# Design review: a two-helix minibinder against a DUF4340 domain-containing protein

The target was a DUF4340 domain-containing protein from Thalassotalea, and the sequence modelled may be one domain of it. Its site posed a mixed chemical problem. One part is a greasy helical surface that rewards buried hydrophobic side chains. Beside it lies a polar, charged area of strands and loops, where a binder must satisfy charges and hydrogen bonds as well as fill space.

Target sequence: MIRLSRAGWNNVIIYSVMAFILLINLTQKNSQDESAPAAEVSQLIADHQVILTLTINQWVSVERIGQTWRTLPNVLTGQPLDQMMMSWHNLEVQMVDKPADFDQSNAVIVSALLAGDSDLHYFMLKQTANGLLIFKQAPSGEELWYVTQSQRYQQLLPPQVIAPQGVNKCLNYLK

Starting binder, 65 residues: SHEKRMRHRYLIPNLYYYPYDLQLYMDRYENAESEEEKEEAERLHAETIEDVLETQAELIELANQ

Computed backbone of the complex, before any changes:
């Protein structure tokens, strides 16, 4: 009669993890150095945002399975795929104004389904002379522009997940 | 050390995934149509619990350095 159900036990474990996260966040706030340059550096994907699915050019879908990831179709696996997804989670970006002359040609379109959202977040990534330009559109319609280091492009989008012939066709559907 | 800071950055995102993973595998267990699916969901759920404990322990160890 007093025994917790399987679902009740699961909730207890989940809440214990959330309590642990709160303790870490309190500890980090006490240790933060806020003297860093005020370039509005932020993470593109916040630590609390859980990526369920990441879809690249409407072709490759990256899903979480167990404690790792898989692609559909199977074009990348193992440690390189884990490193790709960690690169998305650890990506630091600087907010910028919308570029006056943005040209979508050869841009990579990424959609992400995040936990707690019913609609997709959209990203558009393009290498430019000033770095890797990233456009983000939240489900709310909020549009933000970011720049980061050009070398991050290959970390976020290894060649195996980019289809050479499918990129421009996918962009036409989003207009 | 630098190596320890790198491990910390790899472990933190996992903490945020664990509540989702635990609920996902519980839902799969409750909605399974075959015994095989039910057993796989239970196995994944148990692995997730073990990973929670290992990650928490490692983060505590890193914090004590």
């Amino acid at each position: 009669m007093i025994r917790l159900s399987r679902a009740g036990w699961n909730n207890v474990i989940i809440y214990s993890v959330m309590a642990f996260i709160l303790l870490i966040n309190l500890t980090q706030k006490n240790s933060q150095d806020e003297s860093a340059p005020a370039a509005e550096v932020s993470q593109l994907i916040a630590d609390h945002q859980v990526i369920l699915t990441l879809t690249i050019n409407q072709w490759v879908s990256v899903e979480r399975i167990g404690q790792t990831w898989r692609t559909l179709p199977n074009v990348l696996t193992g440690q390189p795929l884990d490193q790709m997804m960690m690169s998305w989670h650890n990506l630091e970006v600087q907010m910028v104004d919308k570029p006056a002359d943005f040209d979508q040609s050869n841009a990579v379109i990424v959609s992400a389904l995040l936990a707690g959202d019913s609609d997709l977040h959209y990203f558009m990534l393009k290498q430019t002379a000033n770095g890797l330009l990233i456009f983000k559109q939240a489900p709310s319609g909020e549009e933000l522009w970011y720049v980061t280091q050009s070398q991050r492009y290959q970390q976020l989008l290894p060649p195996q997940v980019i289809a050479p012939q499918g990129v421009n066709k996918c962009l036409n559907y989003l207009k | 050390s630098h190596e320890k800071r790198m491990r910390h950055r790899y472990l933190i995102p996992n903490l945020y995934y664990y509540p989702y993973d635990l609920q996902l595998y519980m839902d799969r267990y409750e909605n399974a149509e075959s015994e095989e699916e039910k057993e796989e969901a239970e196995r994944l759920h148990a692995e997730t619990i073990e990973d929670v404990l290992e990650t928490q322990a490692e983060l505590i160890e890193l914090a004590n350095q």

The greasy part is built from the target's I13, I14, V17, F20, I21 and I24, with R6, N10 and N25 as polar neighbors. The mixed part includes the target's D47, H48, V50, R64, W69, H89, N90 and E92. The binder's helix 1 ran across both, while its helix 2 added contacts mainly to the greasy part and to R6 and N10.

Every structure here is a computed model, and every reported effect rests on how a structure prediction model scored the interface, not on a measurement. Each mutant was compared with the baseline, the best design so far.

## 1. Y16N + V52L + Q56W

In the baseline, helix 1's Y16 packed on the target's I21, D47 and H48 and hydrogen-bonded to N25. On helix 2, V52 packed on V17 and Q56 on F20.

Introducing Y16N + V52L + Q56W into the binder sharply decreased its predicted affinity for the target, so the baseline stayed. The model gave no dependable placement for the new side chains. Asparagine is much smaller than tyrosine and has no ring, so lost packing at 16 is a plausible contributor, though the three swaps were not separated.

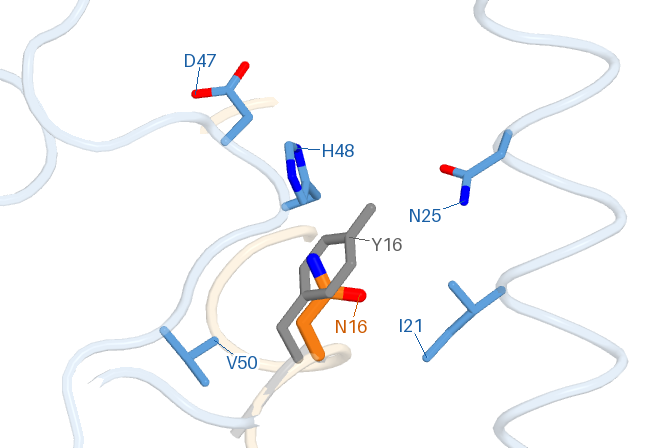
Y16N in close-up, with the old side chain in gray, the new one in orange and the target's I21, N25, D47, H48 and V50 in blue. In every panel, a dashed line is a polar contact in that particular model; the text follows the consensus of the predictions, so the two can differ.

## 2. P13A + L44V + D51E

P13, on helix 1, made only slight contact with the target's H89. On helix 2, L44 had no steady contact and D51 packed on Q67.

The binder bearing P13A + L44V + D51E was predicted to underperform the baseline, by a plain margin, and was dropped. Its interface was not modelled reliably enough to read new contacts. The old contacts were modest, so they don't explain the drop.

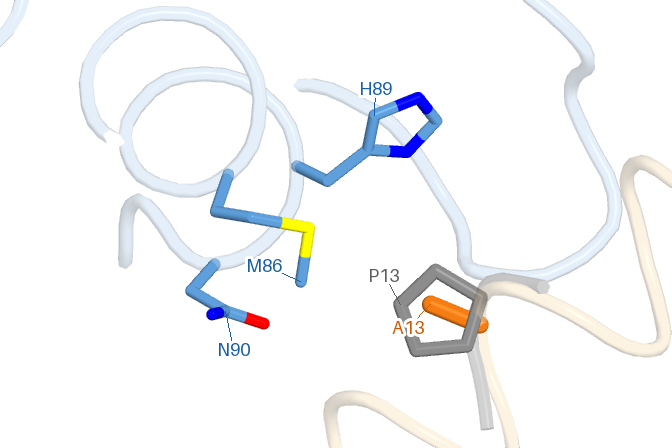
P13A laid onto the earlier design's pose, near the target's M86, H89 and N90.

## 3. R9H + Y17S + D21W

All three sit on helix 1. R9 lightly touched the target's N90 and E92. Y17 packed on V50, I51, R64, W69 and H89, with hydrogen bonds to H89 and the backbone of I51. D21 formed a salt bridge with R64.

One would expect the R9H + Y17S + D21W variant, compared with the baseline, to bind the target much more weakly; the baseline stood. No trustworthy new contacts emerged. Serine cannot replace tyrosine's aromatic bulk, and tryptophan has no charge to pair with R64, so either loss may have contributed.

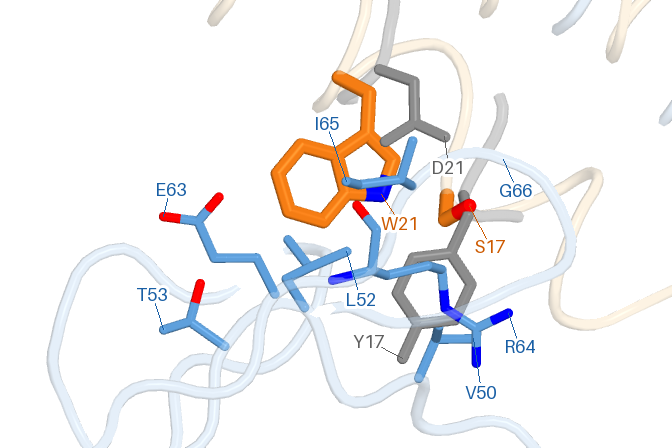
Y17S and D21W beside target residues including V50, L52, R64 and G66.

## 4. Y20I + V52L + Q56L

Helix 1's Y20 packed on the target's L52. V52 and Q56, on helix 2, still packed on V17 and F20.

The binder bearing Y20I + V52L + Q56L was predicted to engage the target far less tightly than the baseline did, and none of it was kept. The new contacts could not be placed with confidence. All three replacements were hydrophobic, so greasiness alone evidently did not secure a good prediction; which swap did the harm is unknown.

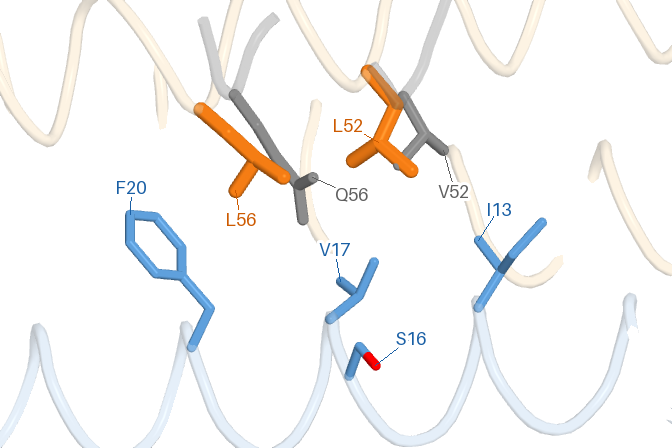
Q56L and V52L facing the target's I13, S16, V17 and F20.

## 5. R9N + Y16N + Y29E

This mutant changed helix 1 at three points: R9, near the target's N90 and E92; Y16, with its packing on I21, D47 and H48 and its bond to N25; and Y29, which packed on R6. The glutamate at 29 put a negative charge near a positive one.

Flagging R9N + Y16N + Y29E: predicted to be plainly looser than the baseline, which was retained. The modelled interface was too uncertain to show whether E29 ever paired with R6. If it did, that was not enough to offset the other changes, among them the loss of tyrosine's ring at 16.

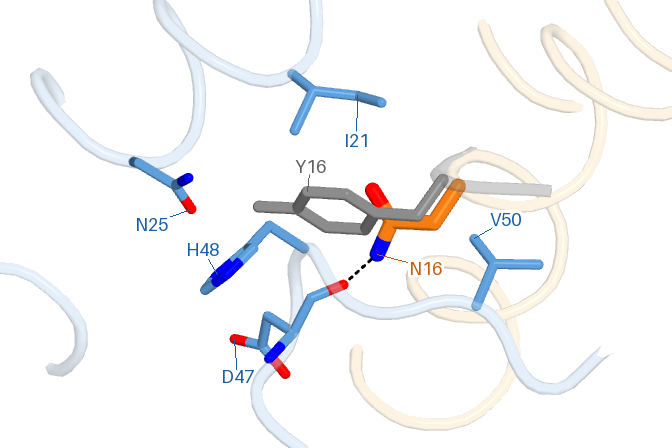
Y16N among the target's I21, N25, D47, H48 and V50.

## 6. D21N + L22F + Q56S

D21 held its salt bridge with the target's R64. Next to it on helix 1, L22 packed on I14 while its backbone hydrogen-bonded to N10. Helix 2's Q56 packed on F20.

Introducing D21N + L22F + Q56S into the binder decreased its predicted affinity for the target by a large margin, leaving the baseline in place. New contacts could not be assigned reliably. Asparagine is close to aspartate in size but neutral, so the lost charge pairing with R64 may have mattered.

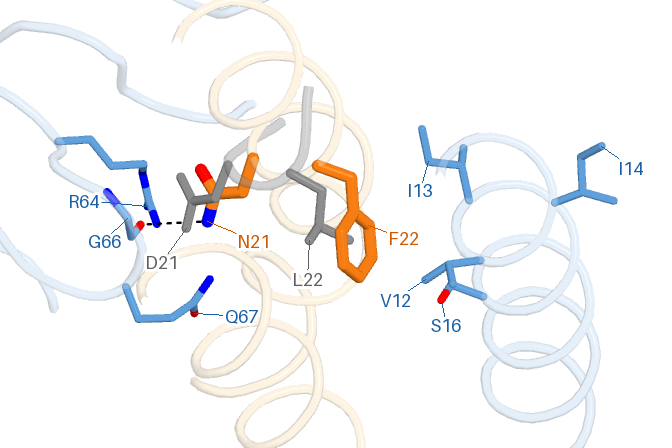
L22F and D21N near target residues including I13, I14, R64 and Q67.

## 7. R9E + Y16M + Y20M

On helix 1, R9 lay near the target's N90 and E92, Y16 spanned I21, D47 and H48 with a bond to N25, and Y20 packed on L52. The swaps reversed a charge and turned two tyrosines into flexible, greasy methionines.

The binder bearing R9E + Y16M + Y20M was predicted to underperform the baseline by a wide margin and went no further. Its contacts stayed unresolved. A negative charge at 9 would face E92 unfavorably, which is one possible reason among the three swaps.

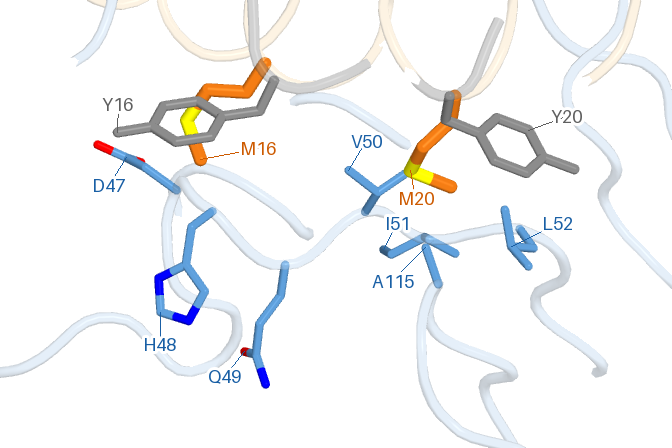
Y16M and Y20M laid onto the earlier design's pose, near target residues including D47, H48, V50 and L52.

## 8. Y20V + Y25T + E42Q

Y20 packed on the target's L52. Further along helix 1, Y25 packed on G66 and hydrogen-bonded to its backbone. On helix 2, E42 formed a salt bridge with R6.

One would expect the Y20V + Y25T + E42Q variant, compared with the baseline, to bind the target far more tightly. All three swaps were carried forward as the new baseline. V20 packed on V50, T25 kept its packing on G66, and Q42 had no steady contact. D21 gained packing on G66 and a hydrogen bond to the backbone of Q67. The smaller T25 may have eased crowding near G66, but the contacts don't isolate the cause.

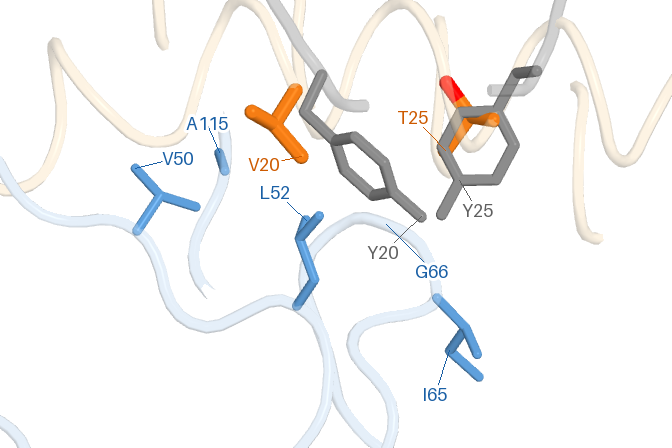
Y20V and Y25T beside the target's V50, L52, I65, G66 and A115.

## 9. R9F + D21I + Q23E

In the new baseline, R9 had no steady contact. D21 bridged to the target's R64, packed on G66 and bonded to the backbone of Q67. Q23 brushed N10, N11 and I14. All three are on helix 1.

The binder bearing R9F + D21I + Q23E was predicted to engage the target much less tightly than the baseline did, so the baseline held. The new side chains had no reliable placement. Isoleucine can neither pair with R64's charge nor make a side-chain hydrogen bond, a likely cost at 21.

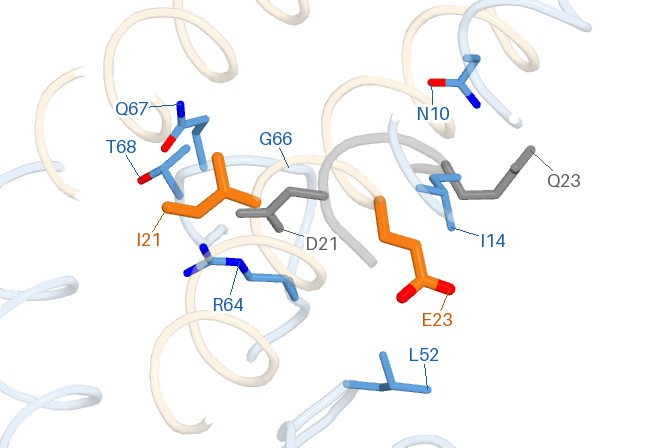
D21I and Q23E laid onto the earlier design's pose, near target residues including N10, I14, R64 and Q67.

## 10. P13R

This was a single swap on helix 1, where P13 packed on the target's D47. Arginine brought length and positive charge.

Flagging P13R: probably tighter than the baseline, by a plain predicted margin, and so carried forward. R13 packed on H89 and hydrogen-bonded to N90. Its neighbor R9 gained a hydrogen bond to Q43 and a salt bridge with D47. With no other swap present, the gain belongs to P13R, likely through these added polar contacts.

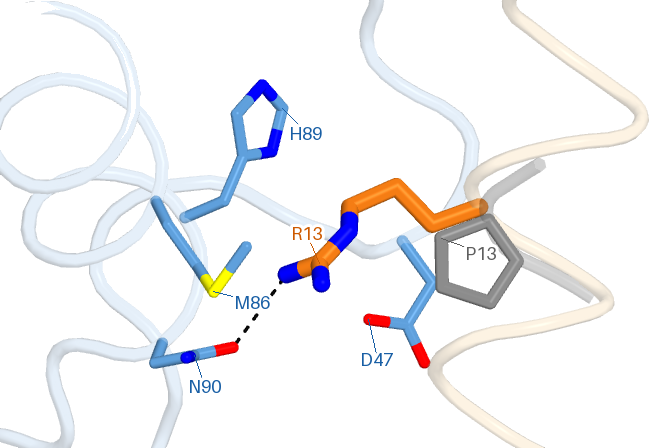
P13R near the target's D47, M86, H89 and N90.

## 11. P19V + V20Y + Q42E

P19 packed on the target's V17 and V20 on V50, both from helix 1. Helix 2's Q42 only grazed R6. Two of these swaps restored starting residues, Y20 and E42.

Introducing P19V + V20Y + Q42E into the binder increased its predicted affinity for the target, clearly though not dramatically, and all three were carried forward. V19 packed on I14 and V17, Y20 reached V50, L52 and A115, and E42 recovered its salt bridge with R6. D21 lost its contacts with G66 and Q67. Broader packing and a restored charge pair may both have helped; their shares are unknown.

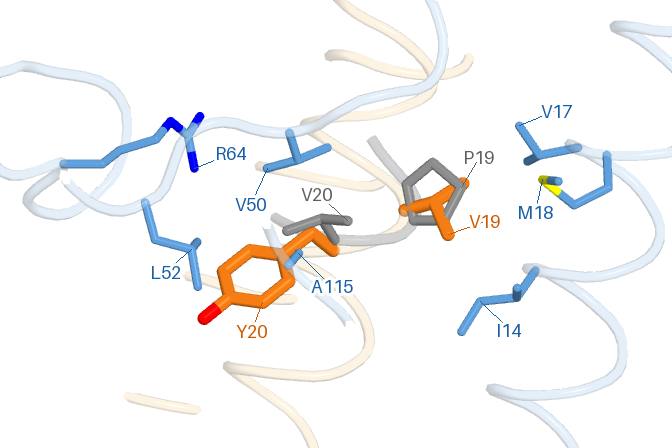
V20Y and P19V beside target residues including I14, V17, V50, L52 and A115.

## 12. Y16N + L22Y + L59E

Y16 now packed on the target's M18, I21, D47 and H48. L22 packed on I14, with its backbone bonded to N10. On helix 2, L59 packed on F20.

The binder bearing Y16N + L22Y + L59E was predicted to fall far short of the baseline, which stayed. The model offered no settled contacts. Glutamate places a charge where leucine had met the greasy F20, a plausible penalty alongside the other two changes.

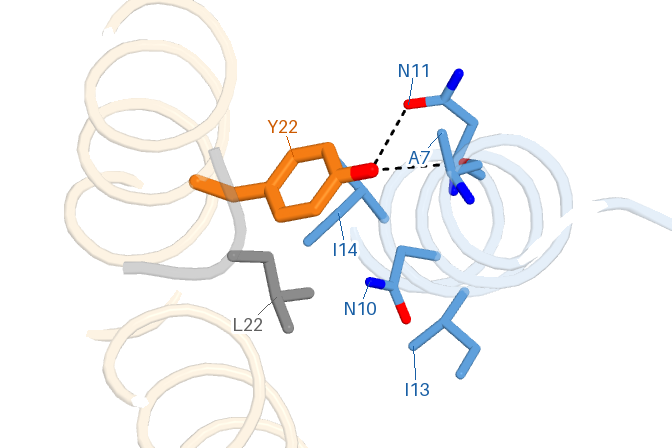
L22Y near the target's A7, N10, N11, I13 and I14.

## 13. Q23R + E42M + Q56D

Helix 1's Q23 packed on the target's I14. On helix 2, E42 bridged to R6 and Q56 packed on F20.

One would expect the Q23R + E42M + Q56D variant, compared with the baseline, to bind the target much more weakly; it was not kept. All three new residues still packed on the same partners, but M42 could not form the salt bridge with R6. Contacts by H8 to I24, M26 to A7 and L22's backbone to N10 also disappeared. The lost charge pair is a reasonable suspect, not a proven one.

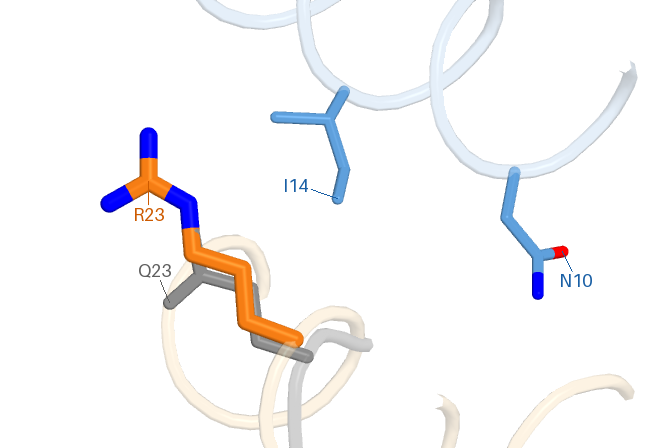
Q23R near the target's N10 and I14.

## 14. Y17L + L59Y + I60V

Y17 packed on the target's V50, R64, W69 and H89, with hydrogen bonds to H89 and the backbone of I51. L59 and I60, on helix 2, both packed on F20.

The binder bearing Y17L + L59Y + I60V was predicted to engage the target far less tightly than the baseline did, and the baseline remained. L17 kept only V50 and R64. Y59 packed on F20 and I24, while V60 lost steady contact. R13 gained bonds to the backbones of I45 and A46, but H8 lost its contacts with I24, N25 and Q28. Leucine lacks tyrosine's ring and hydroxyl, which probably accounts for part of the drop.

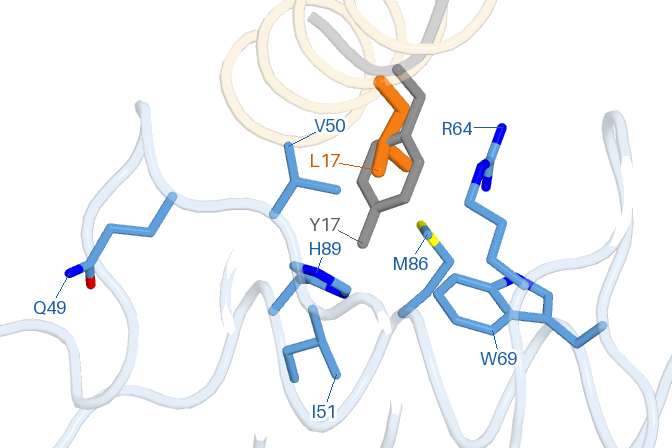
Y17L among target residues including V50, I51, R64, W69 and H89.

## 15. K4Q + Q23K + Q56M

K4, near the start of helix 1, barely reached the target's Q28. Q23 packed on I14, and helix 2's Q56 on F20.

Flagging K4Q + Q23K + Q56M: probably indistinguishable from the baseline by prediction, so the baseline was left as it was. Q4 had no steady contact, K23 still packed on I14, and M56 packed on V17 as well as F20. The core contacts survived, which fits the flat result, although small opposing effects could be hidden.

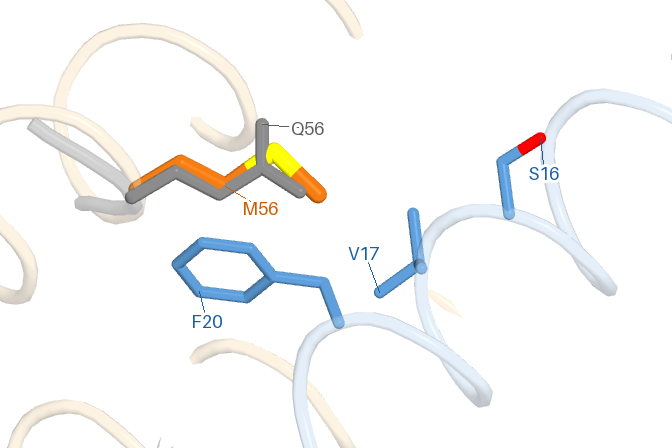
Q56M facing the target's S16, V17 and F20.

## 16. R9V

By now helix 1's R9 was heavily engaged. It formed salt bridges with the target's D47 and E92, hydrogen-bonded to Q43 and the backbone of H89, and packed on Q43 and D47. This swap tested it alone.

Introducing R9V into the binder greatly decreased its predicted affinity for the target, and R9 was retained. V9 only skimmed Q43 and D47. M6 lost its packing on N90, while R13 gained a bond to the backbone of H89. An uncharged valine cannot answer two acidic residues, the likeliest reason for the loss.

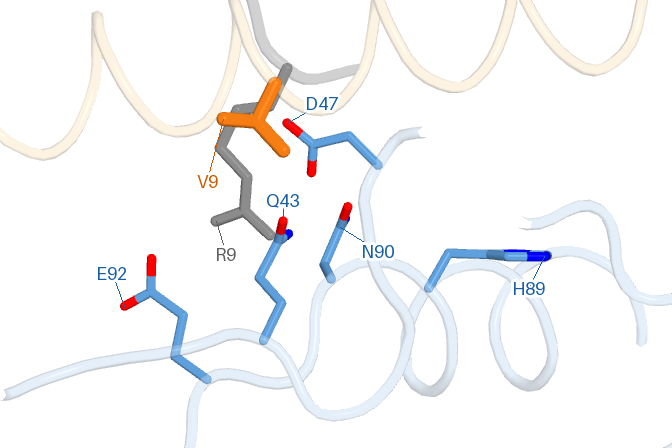
R9V near the target's Q43, D47, H89, N90 and E92.

## 17. R5N + R9A + R13M

On helix 1, R5 slightly touched the target's Q28, R9 had its full polar network, and R13 packed on H89 and bonded to N90.

The binder bearing R5N + R9A + R13M was predicted to underperform the baseline, by a plain margin, so the arginines stayed. N5 gained a hydrogen bond to Q28, A9 made no steady contact, and M13 kept H89 but lost N90. The new bond at 5 evidently did not make up for the rest, and losing R9's charge is again a likely factor.

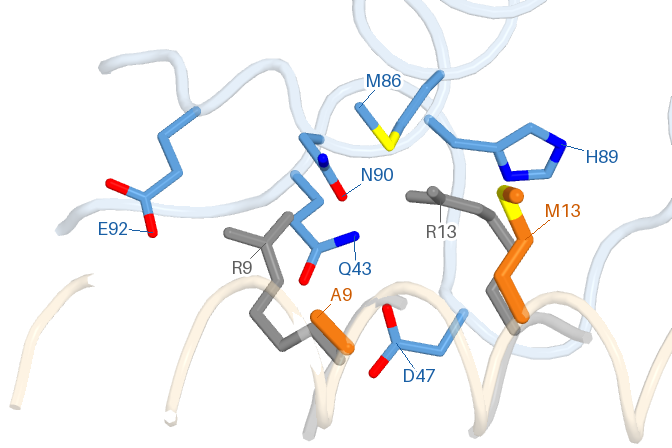
R9A and R13M near target residues including Q43, D47, H89, N90 and E92.

## 18. Y10W + D21Q + T48K

Y10 packed on the target's M86 and D21 bridged to R64, both from helix 1. Helix 2's T48 hardly met Q67.

One would expect the Y10W + D21Q + T48K variant, compared with the baseline, to bind the target much more weakly, and it was set aside. W10 made only light contact with M86; Q21 and K48 had none that held. R13 swapped its bond to N90 for bonds to the backbones of I45, A46 and Q49, and Y17 lost its bond to the backbone of I51. Neutral Q21 could not keep the salt bridge with R64, a probable part of the cost.

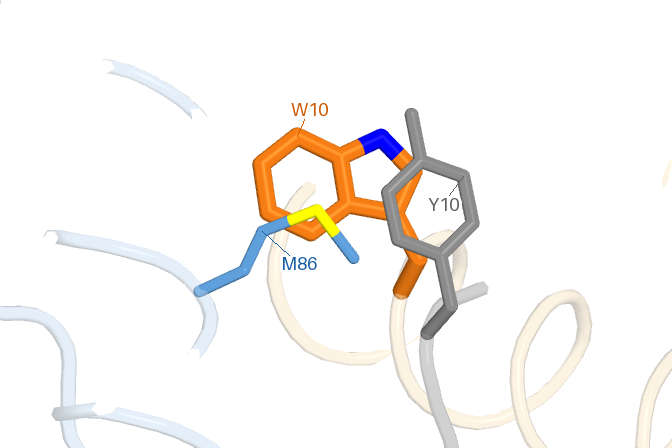
Y10W beside the target's M86.

## The design that remained

The overall best was the mutant from trial 11. It differed from the start by P13R, P19V and Y25T, and was predicted to bind far more tightly.

Final binder sequence: SHEKRMRHRYLIRNLYYYVYDLQLTMDRYENAESEEEKEEAERLHAETIEDVLETQAELIELANQ

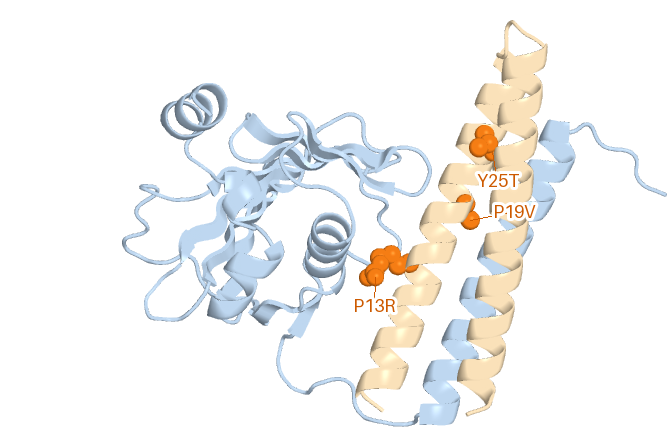
The whole final complex, with the target in pale blue, the binder in pale orange and the side chains that differ from the start as orange spheres.

## What this target wants from a binder

The predictions favor a helix 1 that carries most of the interface. Position 9 has the clearest evidence: keep arginine there to meet the target's D47 and E92, since valine alone cost a great deal. Arginine at 13 was also supported by a single swap, and it reaches H89 and N90.

Keep tyrosine at 16 and 17, where an aromatic ring and a polar group both find partners. Keep aspartate at 21 opposite R64. Every replacement tried at these three positions lost, though always alongside other swaps. Tyrosine at 20 is favored more cautiously, because valine there also appeared in an improved mutant.

Against the greasy helices, the predictions favor modest hydrophobic side chains: valine at 19, leucine at 22 and 59, and isoleucine at 60. Position 56 tolerated methionine, and 23 tolerated lysine, in the same neutral mutant. Glutamate at 42 suits R6, but glutamine there also featured in an improved mutant, so its weight is uncertain. Threonine at 25 arrived with a large gain that it shared with two other swaps.

Avoid stripping charge from 9 or 21, shrinking the tyrosines at 16 and 17, or placing a charge against F20. The most informative next mutants would be single swaps at 16, 17, 21 and 25, where the evidence is still entangled.